# Nanobody variants against a bacterial plasmid maintenance system killer protein

Target, plasmid maintenance system killer: MIRSWRNAASRKLWEGHPSNQFRGLDVEAAIDLLLALNAAKTLQDLSPLRSVGLHKLKGERSKQWAMTVNDRWRICFEFRKGDAFDVEIVDYHKG

Starting nanobody, numbered sequentially along the chain: QWQLVESGGGLVQAGGSLRLSCTASGRTSSIKVTGWYRQTAGNEREWVAYILYGGITMYADSVKGRFTISRDNAKNTVYLQMNSLKPEDTAVYYCAASSDVRAVLSPNGAFDSWGQGTPVTVSS

Predicted structure:
Amino acid sequence: MIRSWRNAASRKLWEGHPSNQFRGLDVEAAIDLLLALNAAKTLQDLSPLRSVGLHKLKGERSKQWAMTVNDRWRICFEFRKGDAFDVEIVDYHKG
Amino acid sequence: QWQLVESGGGLVQAGGSLRLSCTASGRTSSIKVTGWYRQTAGNEREWVAYILYGGITMYADSVKGRFTISRDNAKNTVYLQMNSLKPEDTAVYYCAASSDVRAVLSPNGAFDSWGQGTPVTVSS
Repeated sequence: MIRSWRNAASRKLWEGHPSNQFRGLDVEAAIDLLLALNAAKTLQDLSPLRSVGLHKLKGERSKQWAMTVNDRWRICFEFRKGDAFDVEIVDYHKG
Repeated sequence: QWQLVESGGGLVQAGGSLRLSCTASGRTSSIKVTGWYRQTAGNEREWVAYILYGGITMYADSVKGRFTISRDNAKNTVYLQMNSLKPEDTAVYYCAASSDVRAVLSPNGAFDSWGQGTPVTVSS
């Protein structure tokens, strides 16, 4: 289950109020992936989806995983024992 | 804002198969999630399967590996292929649709439209 959000913009997108900062984001695909993340019991539950692109991040984000929404947009999160934490929608070009 | 019509229910022996259909009419381009629920007498409706806008499928634990949900957008129809049926699968099956995929987060009540139901009986 999703237990926490990194920022209010990501949480508001989940709640149906996407911010103007998400230019070019496929919002419907993002919400579908967030629903899959919320339902996942293990990271392996995410891997059957084609083009999810699940991978572990490096450097300052080395505790985080990412899924690709479209092009440069990602969903980043920490995952522990069936729960997702600090979920964030991130533009690769900013990061 | 949509009408949903289920078909394909009936009587089948345990171990058998059925395919249920849910055909939508109206402004079907606004449908973002379709799901199947089932209900036995005296009980609340229970979730069976969802298919989301992007094609992600979700299943209740009791049907995983036996049931498959699929979609034909050209026919505005969602299917539930039910294999390896058990007497415990006996229920009225309902199709439901919503314009908001977040409907899957709310038990029993967030879907905008429901079908009339199609009965399935699995005999031992």

All structures and effects on binding described here are predicted by computation, and none has been measured.

## L52F

Q: What happens when the binder's CDR2 residue Leu52 becomes phenylalanine?

A: The edit is predicted to be very damaging, so the starting sequence remains the working design. Leu52 rests against target Asp32 and Leu35, whereas the variant cannot be placed reliably. The larger ring may be hard to accommodate among its present neighbors.

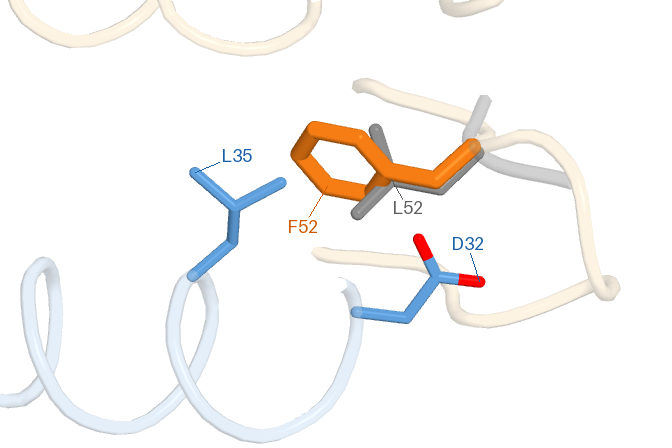
L52F beside target Asp32 and Leu35, with the old side chain gray, the new one orange and target residues blue. Throughout, dashed lines are the polar contacts of just the one model drawn; the text counts only contacts that most of the models share.

## G54T

Q: How does threonine fare in place of Gly54 in CDR2?

A: The calculation strongly disfavors it, and glycine stays. The Gly54 backbone hydrogen-bonds to target Asp32, but with threonine no dependable complex emerges. A branched side chain may strain the loop in this sequence context.

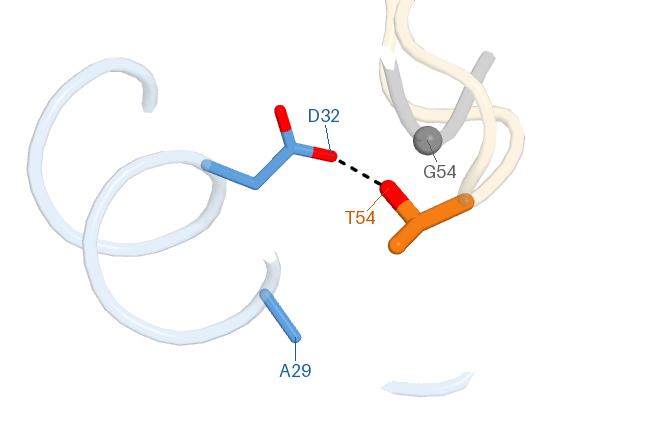
G54T with target Ala29 and Asp32.

## I56M

Q: Can methionine replace Ile56 in CDR2?

A: The modelled interface deteriorates sharply, and the edit is dropped. Ile56 lies against target Asp32 and Leu49, while methionine's contacts are uncertain. Both are hydrophobic, so isoleucine's compact shape may matter.

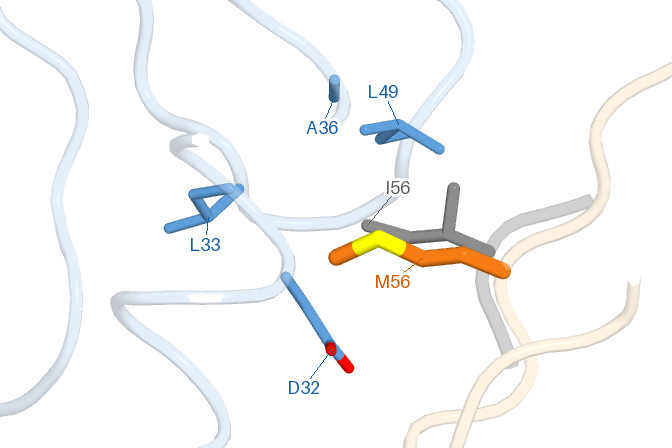
I56M overlaid on the working design's pose, with target Asp32, Leu33, Ala36 and Leu49.

## L52D

Q: What does aspartate do at binder position 52?

A: It is computed to be highly unfavorable, and Leu52 stays. The variant has no trustworthy placement, but an acid here would plausibly repel target Asp32 and give up leucine's nonpolar contact with target Leu35.

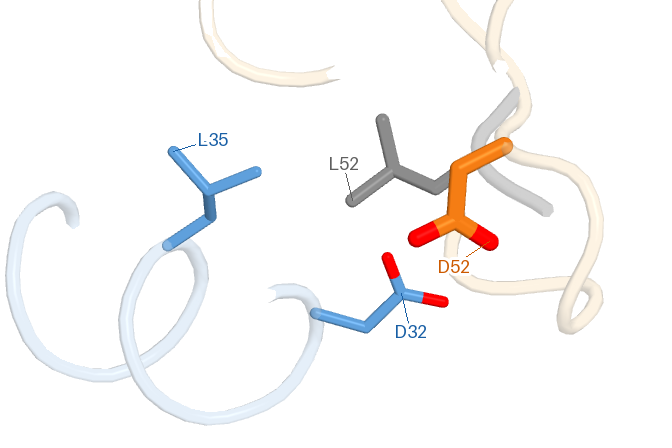
L52D overlaid on the working design's pose, with target Asp32 and Leu35.

## Y53N/L105W

Q: What follows from asparagine at CDR2 position 53 together with tryptophan at CDR3 position 105?

A: The pair is predicted to destabilize the complex greatly and is discarded. Binder Tyr53 originally touches target Glu28, and binder Leu105 meets target Trp14 and Leu35. With no reliable structure for the variant, neither the lost ring nor the added bulk can be singled out.

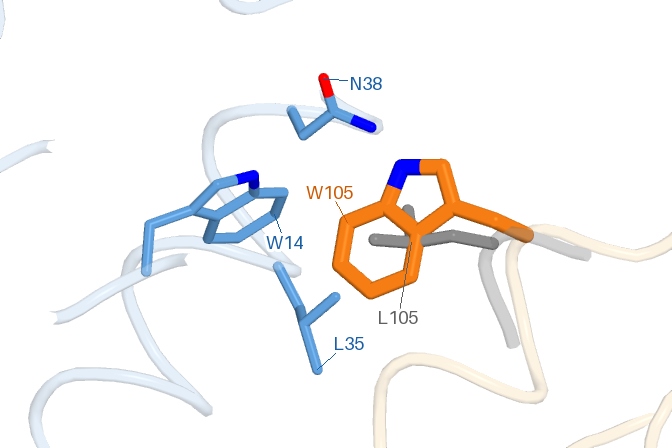
L105W overlaid on the working design's pose, with target Trp14, Leu35 and Asn38.

## I56Y

Q: Does tyrosine suit binder position 56?

A: It is heavily disfavored by the calculation, so Ile56 remains. The fit against target Asp32 and Leu49 gives way to an uncertain arrangement, perhaps because the ring is too long for the site.

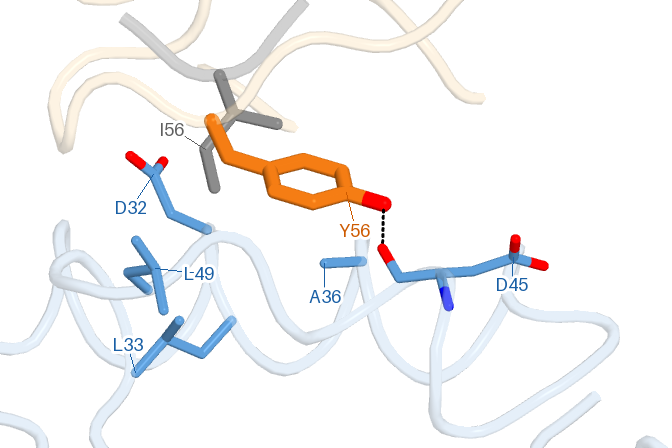
I56Y with target Asp32, Leu33, Ala36, Asp45 and Leu49.

## V101R

Q: What if Val101 in CDR3 becomes arginine?

A: The modelled interface improves, and V101R joins the working design. Valine contacts only target Leu35. Arginine keeps that contact, extends along target Glu28, Ile31 and Asp32, and forms salt bridges with both acids. Its long stem and positive tip appear well matched to a helix bearing both nonpolar and acidic residues.

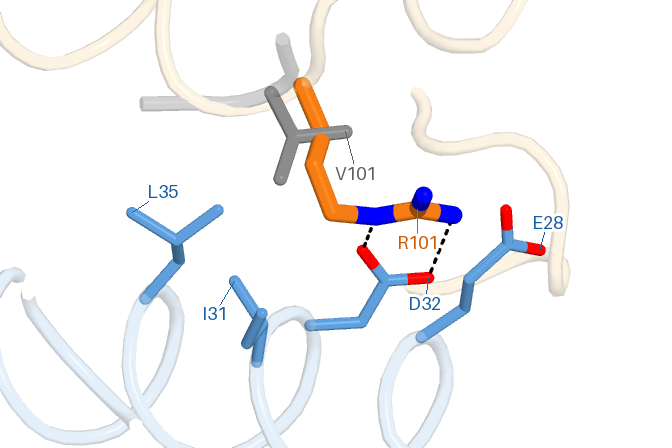
V101R with target Glu28, Ile31, Asp32 and Leu35.

## I56L/L105P

Q: How do leucine at binder position 56 and proline at 105 fare together?

A: They are predicted to be severely damaging, and neither is kept. In the working design, Ile56 now meets target Asp32 and Leu33, while Leu105 covers target Trp14 and Leu35. The variant's placement is unresolved. Altered branching in CDR2, a constrained CDR3 backbone or both could be responsible.

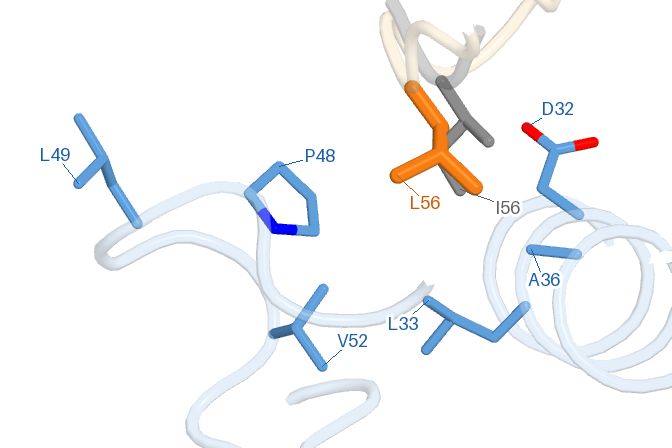
I56L among target residues including Asp32, Leu33, Ala36 and Leu49.

## I56W/V104K

Q: What is the effect of tryptophan at CDR2 position 56 with lysine at CDR3 position 104?

A: The combination is computed to be very unfavorable and is set aside. Binder Ile56 adjoins target Asp32 and Leu33, and binder Val104 adjoins target Leu35, but their replacements yield no credible complex. Crowding by tryptophan and a charge beside a nonpolar surface are both possible causes.

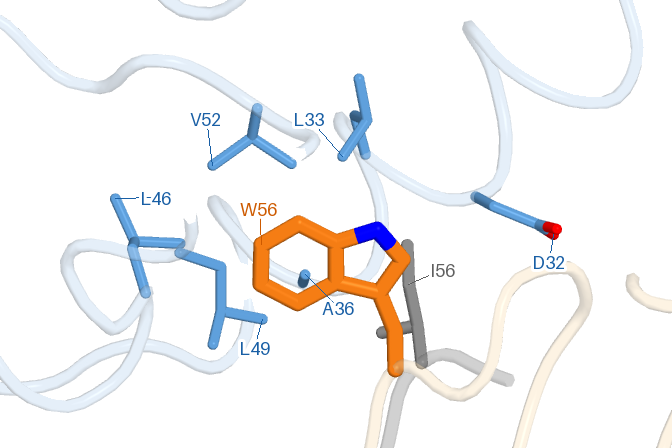
I56W among target residues including Asp32, Leu33, Ala36 and Leu49.

## R102K/L105Y

Q: Can CDR3 take lysine for Arg102 and tyrosine for Leu105?

A: The calculation strongly disfavors this variant, leaving the working design unchanged. Arg102 hydrogen-bonds to the backbone of target Trp14 and leans on target Ile31, while Leu105 contacts target Trp14 and Leu35. The new contacts cannot be established, so the cause remains open.

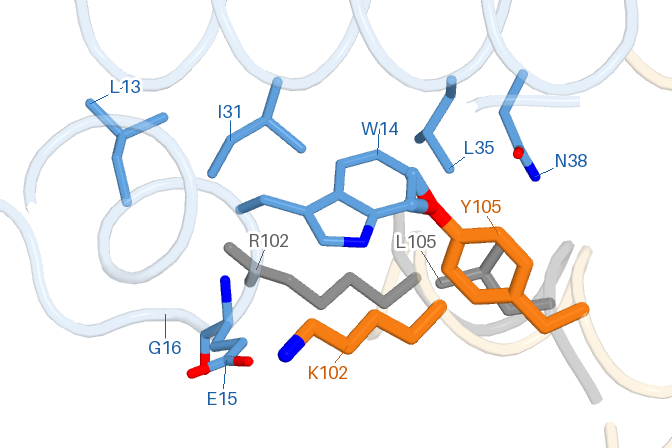
R102K/L105Y with target residues including Trp14, Ile31 and Leu35.

## Y53S/G54T

Q: What happens when the CDR2 neighbors Tyr53 and Gly54 become serine and threonine?

A: The pair is predicted to be advantageous and is carried forward. Beforehand, Tyr53 has no consistent target contact and Gly54 only grazes target Asp32. Afterwards, Ser53 brushes Asp32, while Thr54 sits against it, hydrogen-bonds to it and makes a backbone hydrogen bond to target Arg50. The binder's framework Lys64 also gains contact with target Asp45.

G54T alone is strongly disfavored in the starting design. Serine may make room for threonine, but binder Arg101 is also new, so the credit cannot be assigned.

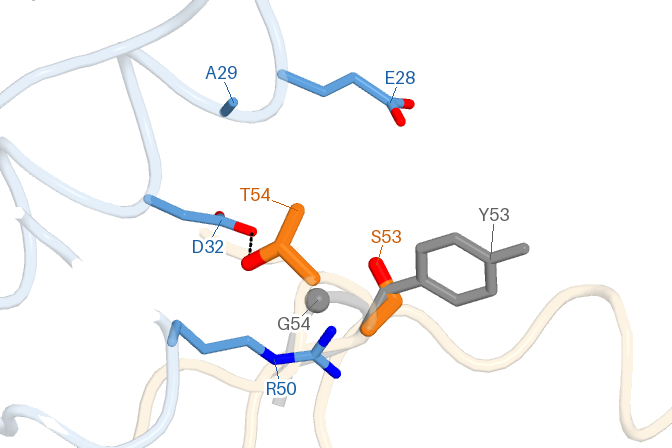
Y53S/G54T with target Glu28, Ala29, Asp32 and Arg50.

## R101W

Q: How does tryptophan compare with arginine at binder position 101?

A: It is predicted to destabilize the complex severely, and Arg101 is retained. No convincing arrangement replaces arginine's contacts. Tryptophan cannot form the salt bridges to target Glu28 and Asp32, which suggests that size alone is insufficient here.

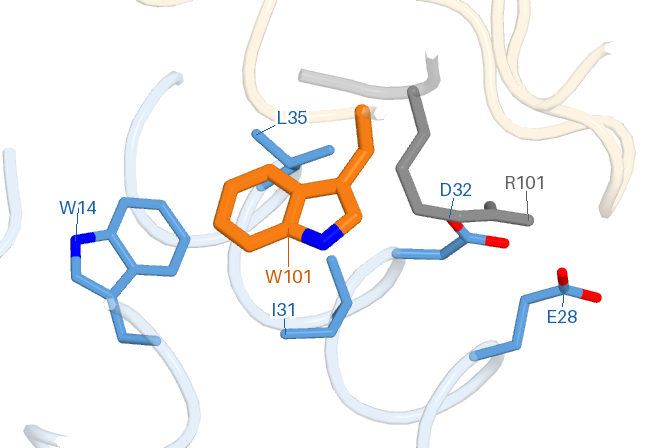
R101W with target Trp14, Glu28, Ile31, Asp32 and Leu35.

## T54I/I56V

Q: What do isoleucine at position 54 and valine at 56 do for CDR2?

A: The modelled interface deteriorates, and both edits are dropped. Binder Ile54 contacts target Ala29, Asp32 and Leu33 and makes a backbone hydrogen bond to Asp32, but threonine's side-chain bond to Asp32 and backbone bond to target Arg50 disappear. Binder Val56 still touches Asp32, exchanging target Leu33 for Ala36 and Leu49. Losing the hydroxyl may matter, although neither edit is tested alone.

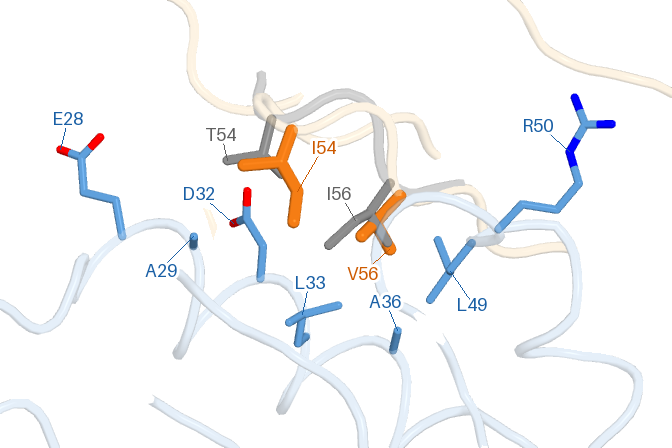
T54I/I56V with target residues including Ala29, Asp32, Leu33, Ala36, Leu49 and Arg50.

## T54W

Q: Does tryptophan suit binder position 54?

A: It is computed to be highly unfavorable, so Thr54 stays. The ring lies against target Ala29 and Asp32, but the hydrogen bonds to target Asp32 and Arg50 are gone. Bulk seems a poor substitute for those polar interactions.

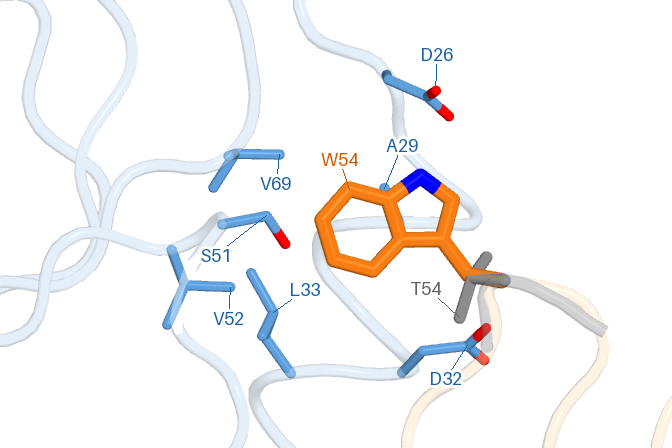
T54W with target residues including Ala29, Asp32 and Leu33.

## L52F with Ser53, Thr54 and Arg101 present

Q: How does phenylalanine at binder position 52 fare in the current working design?

A: The edit is predicted to stabilize the complex and is adopted. Leu52 at this stage touches only target Asp32, whereas Phe52 also reaches target Leu35. Binder Thr54 loses its close packing with Asp32 but keeps the hydrogen bond. Since the same edit is predicted to be very damaging in the starting design, the intervening edits probably change how the ring fits.

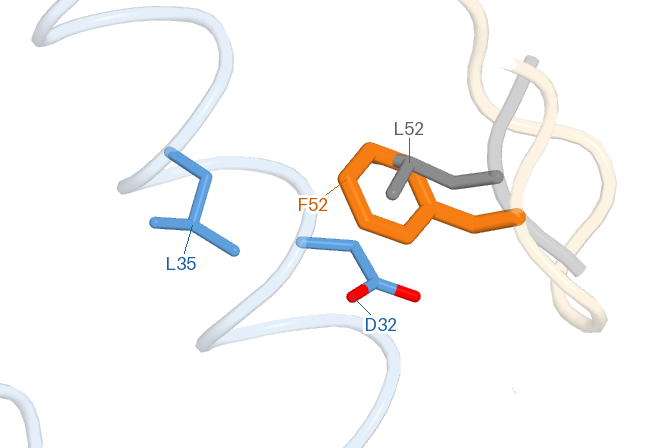
L52F with target Asp32 and Leu35.

## R101K/R102K

Q: Can lysines stand in for Arg101 and Arg102 in CDR3?

A: The modelled interface deteriorates greatly, and the arginines stay. Binder Lys101 keeps the salt bridges to target Glu28 and Asp32, adding a bond to the Glu28 backbone and contact with target Leu35. Binder Lys102 still bonds to the backbone of target Trp14 but loses target Ile31. In CDR1, binder Lys32 loses its salt bridge to Glu28. These losses may contribute, though the contacts do not fully explain so large an effect.

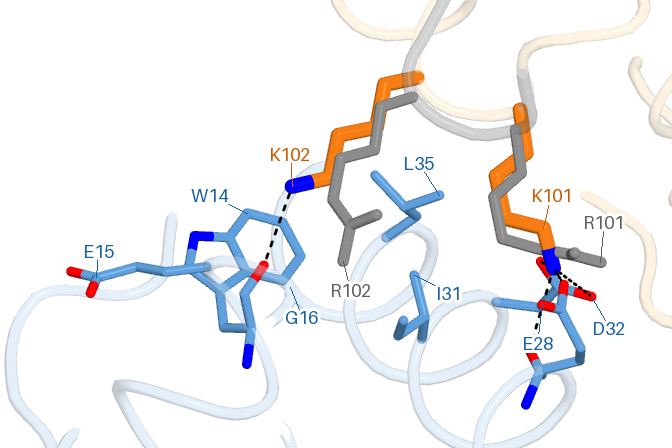
R101K/R102K with target residues including Trp14, Glu28, Ile31, Asp32 and Leu35.

## L52F/Y53S/G54T/V101R

The best design of the series carries these four edits and is computed to be far more favorable than the start.

Final nanobody: QWQLVESGGGLVQAGGSLRLSCTASGRTSSIKVTGWYRQTAGNEREWVAYIFSTGITMYADSVKGRFTISRDNAKNTVYLQMNSLKPEDTAVYYCAASSDRRAVLSPNGAFDSWGQGTPVTVSS

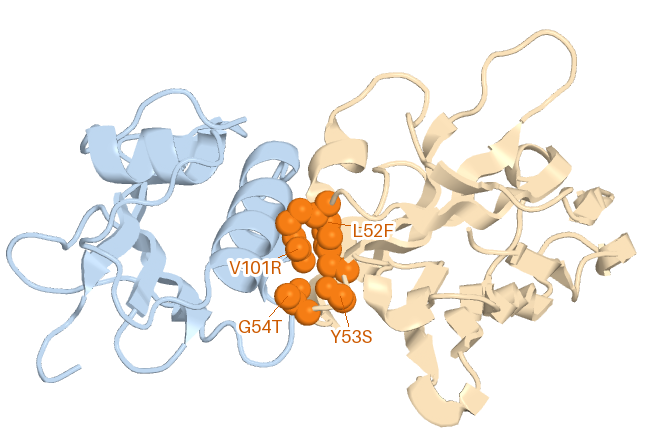
The whole final complex, with the target pale blue, the binder pale orange and the side chains changed by L52F/Y53S/G54T/V101R as orange spheres.

The predictions favor a binder that meets the target's acidic Glu28 and Asp32 with positive charges and hydrogen-bond donors while covering its nonpolar Ile31 and Leu35. On the binder, Arg101 bridges both acids, Lys32 pairs with Glu28, and Thr54, beside the small Ser53, offers a hydroxyl to Asp32. Binder Arg102 holds the target's Trp14 backbone and covers Ile31.

Hydrophobic binder residues Phe52, Met58, Val104 and Leu105 surround target Leu35, and binder Ile56 fits against target Ala29, Asp32 and Leu33. Framework Lys64 forms a salt bridge with target Asp45, although binder Asp61 puts a like charge near that acid.

The calculations argue against an acid at binder position 52, a large hydrophobic residue at 54, replacing Ile56, tryptophan at 101, and lysines at both 101 and 102. Edits at 104 and 105 appear only in disfavored pairs, so their individual costs are unknown. Phe52 and Thr54 are favored only alongside other edits, so each side chain is best judged together with its neighbors.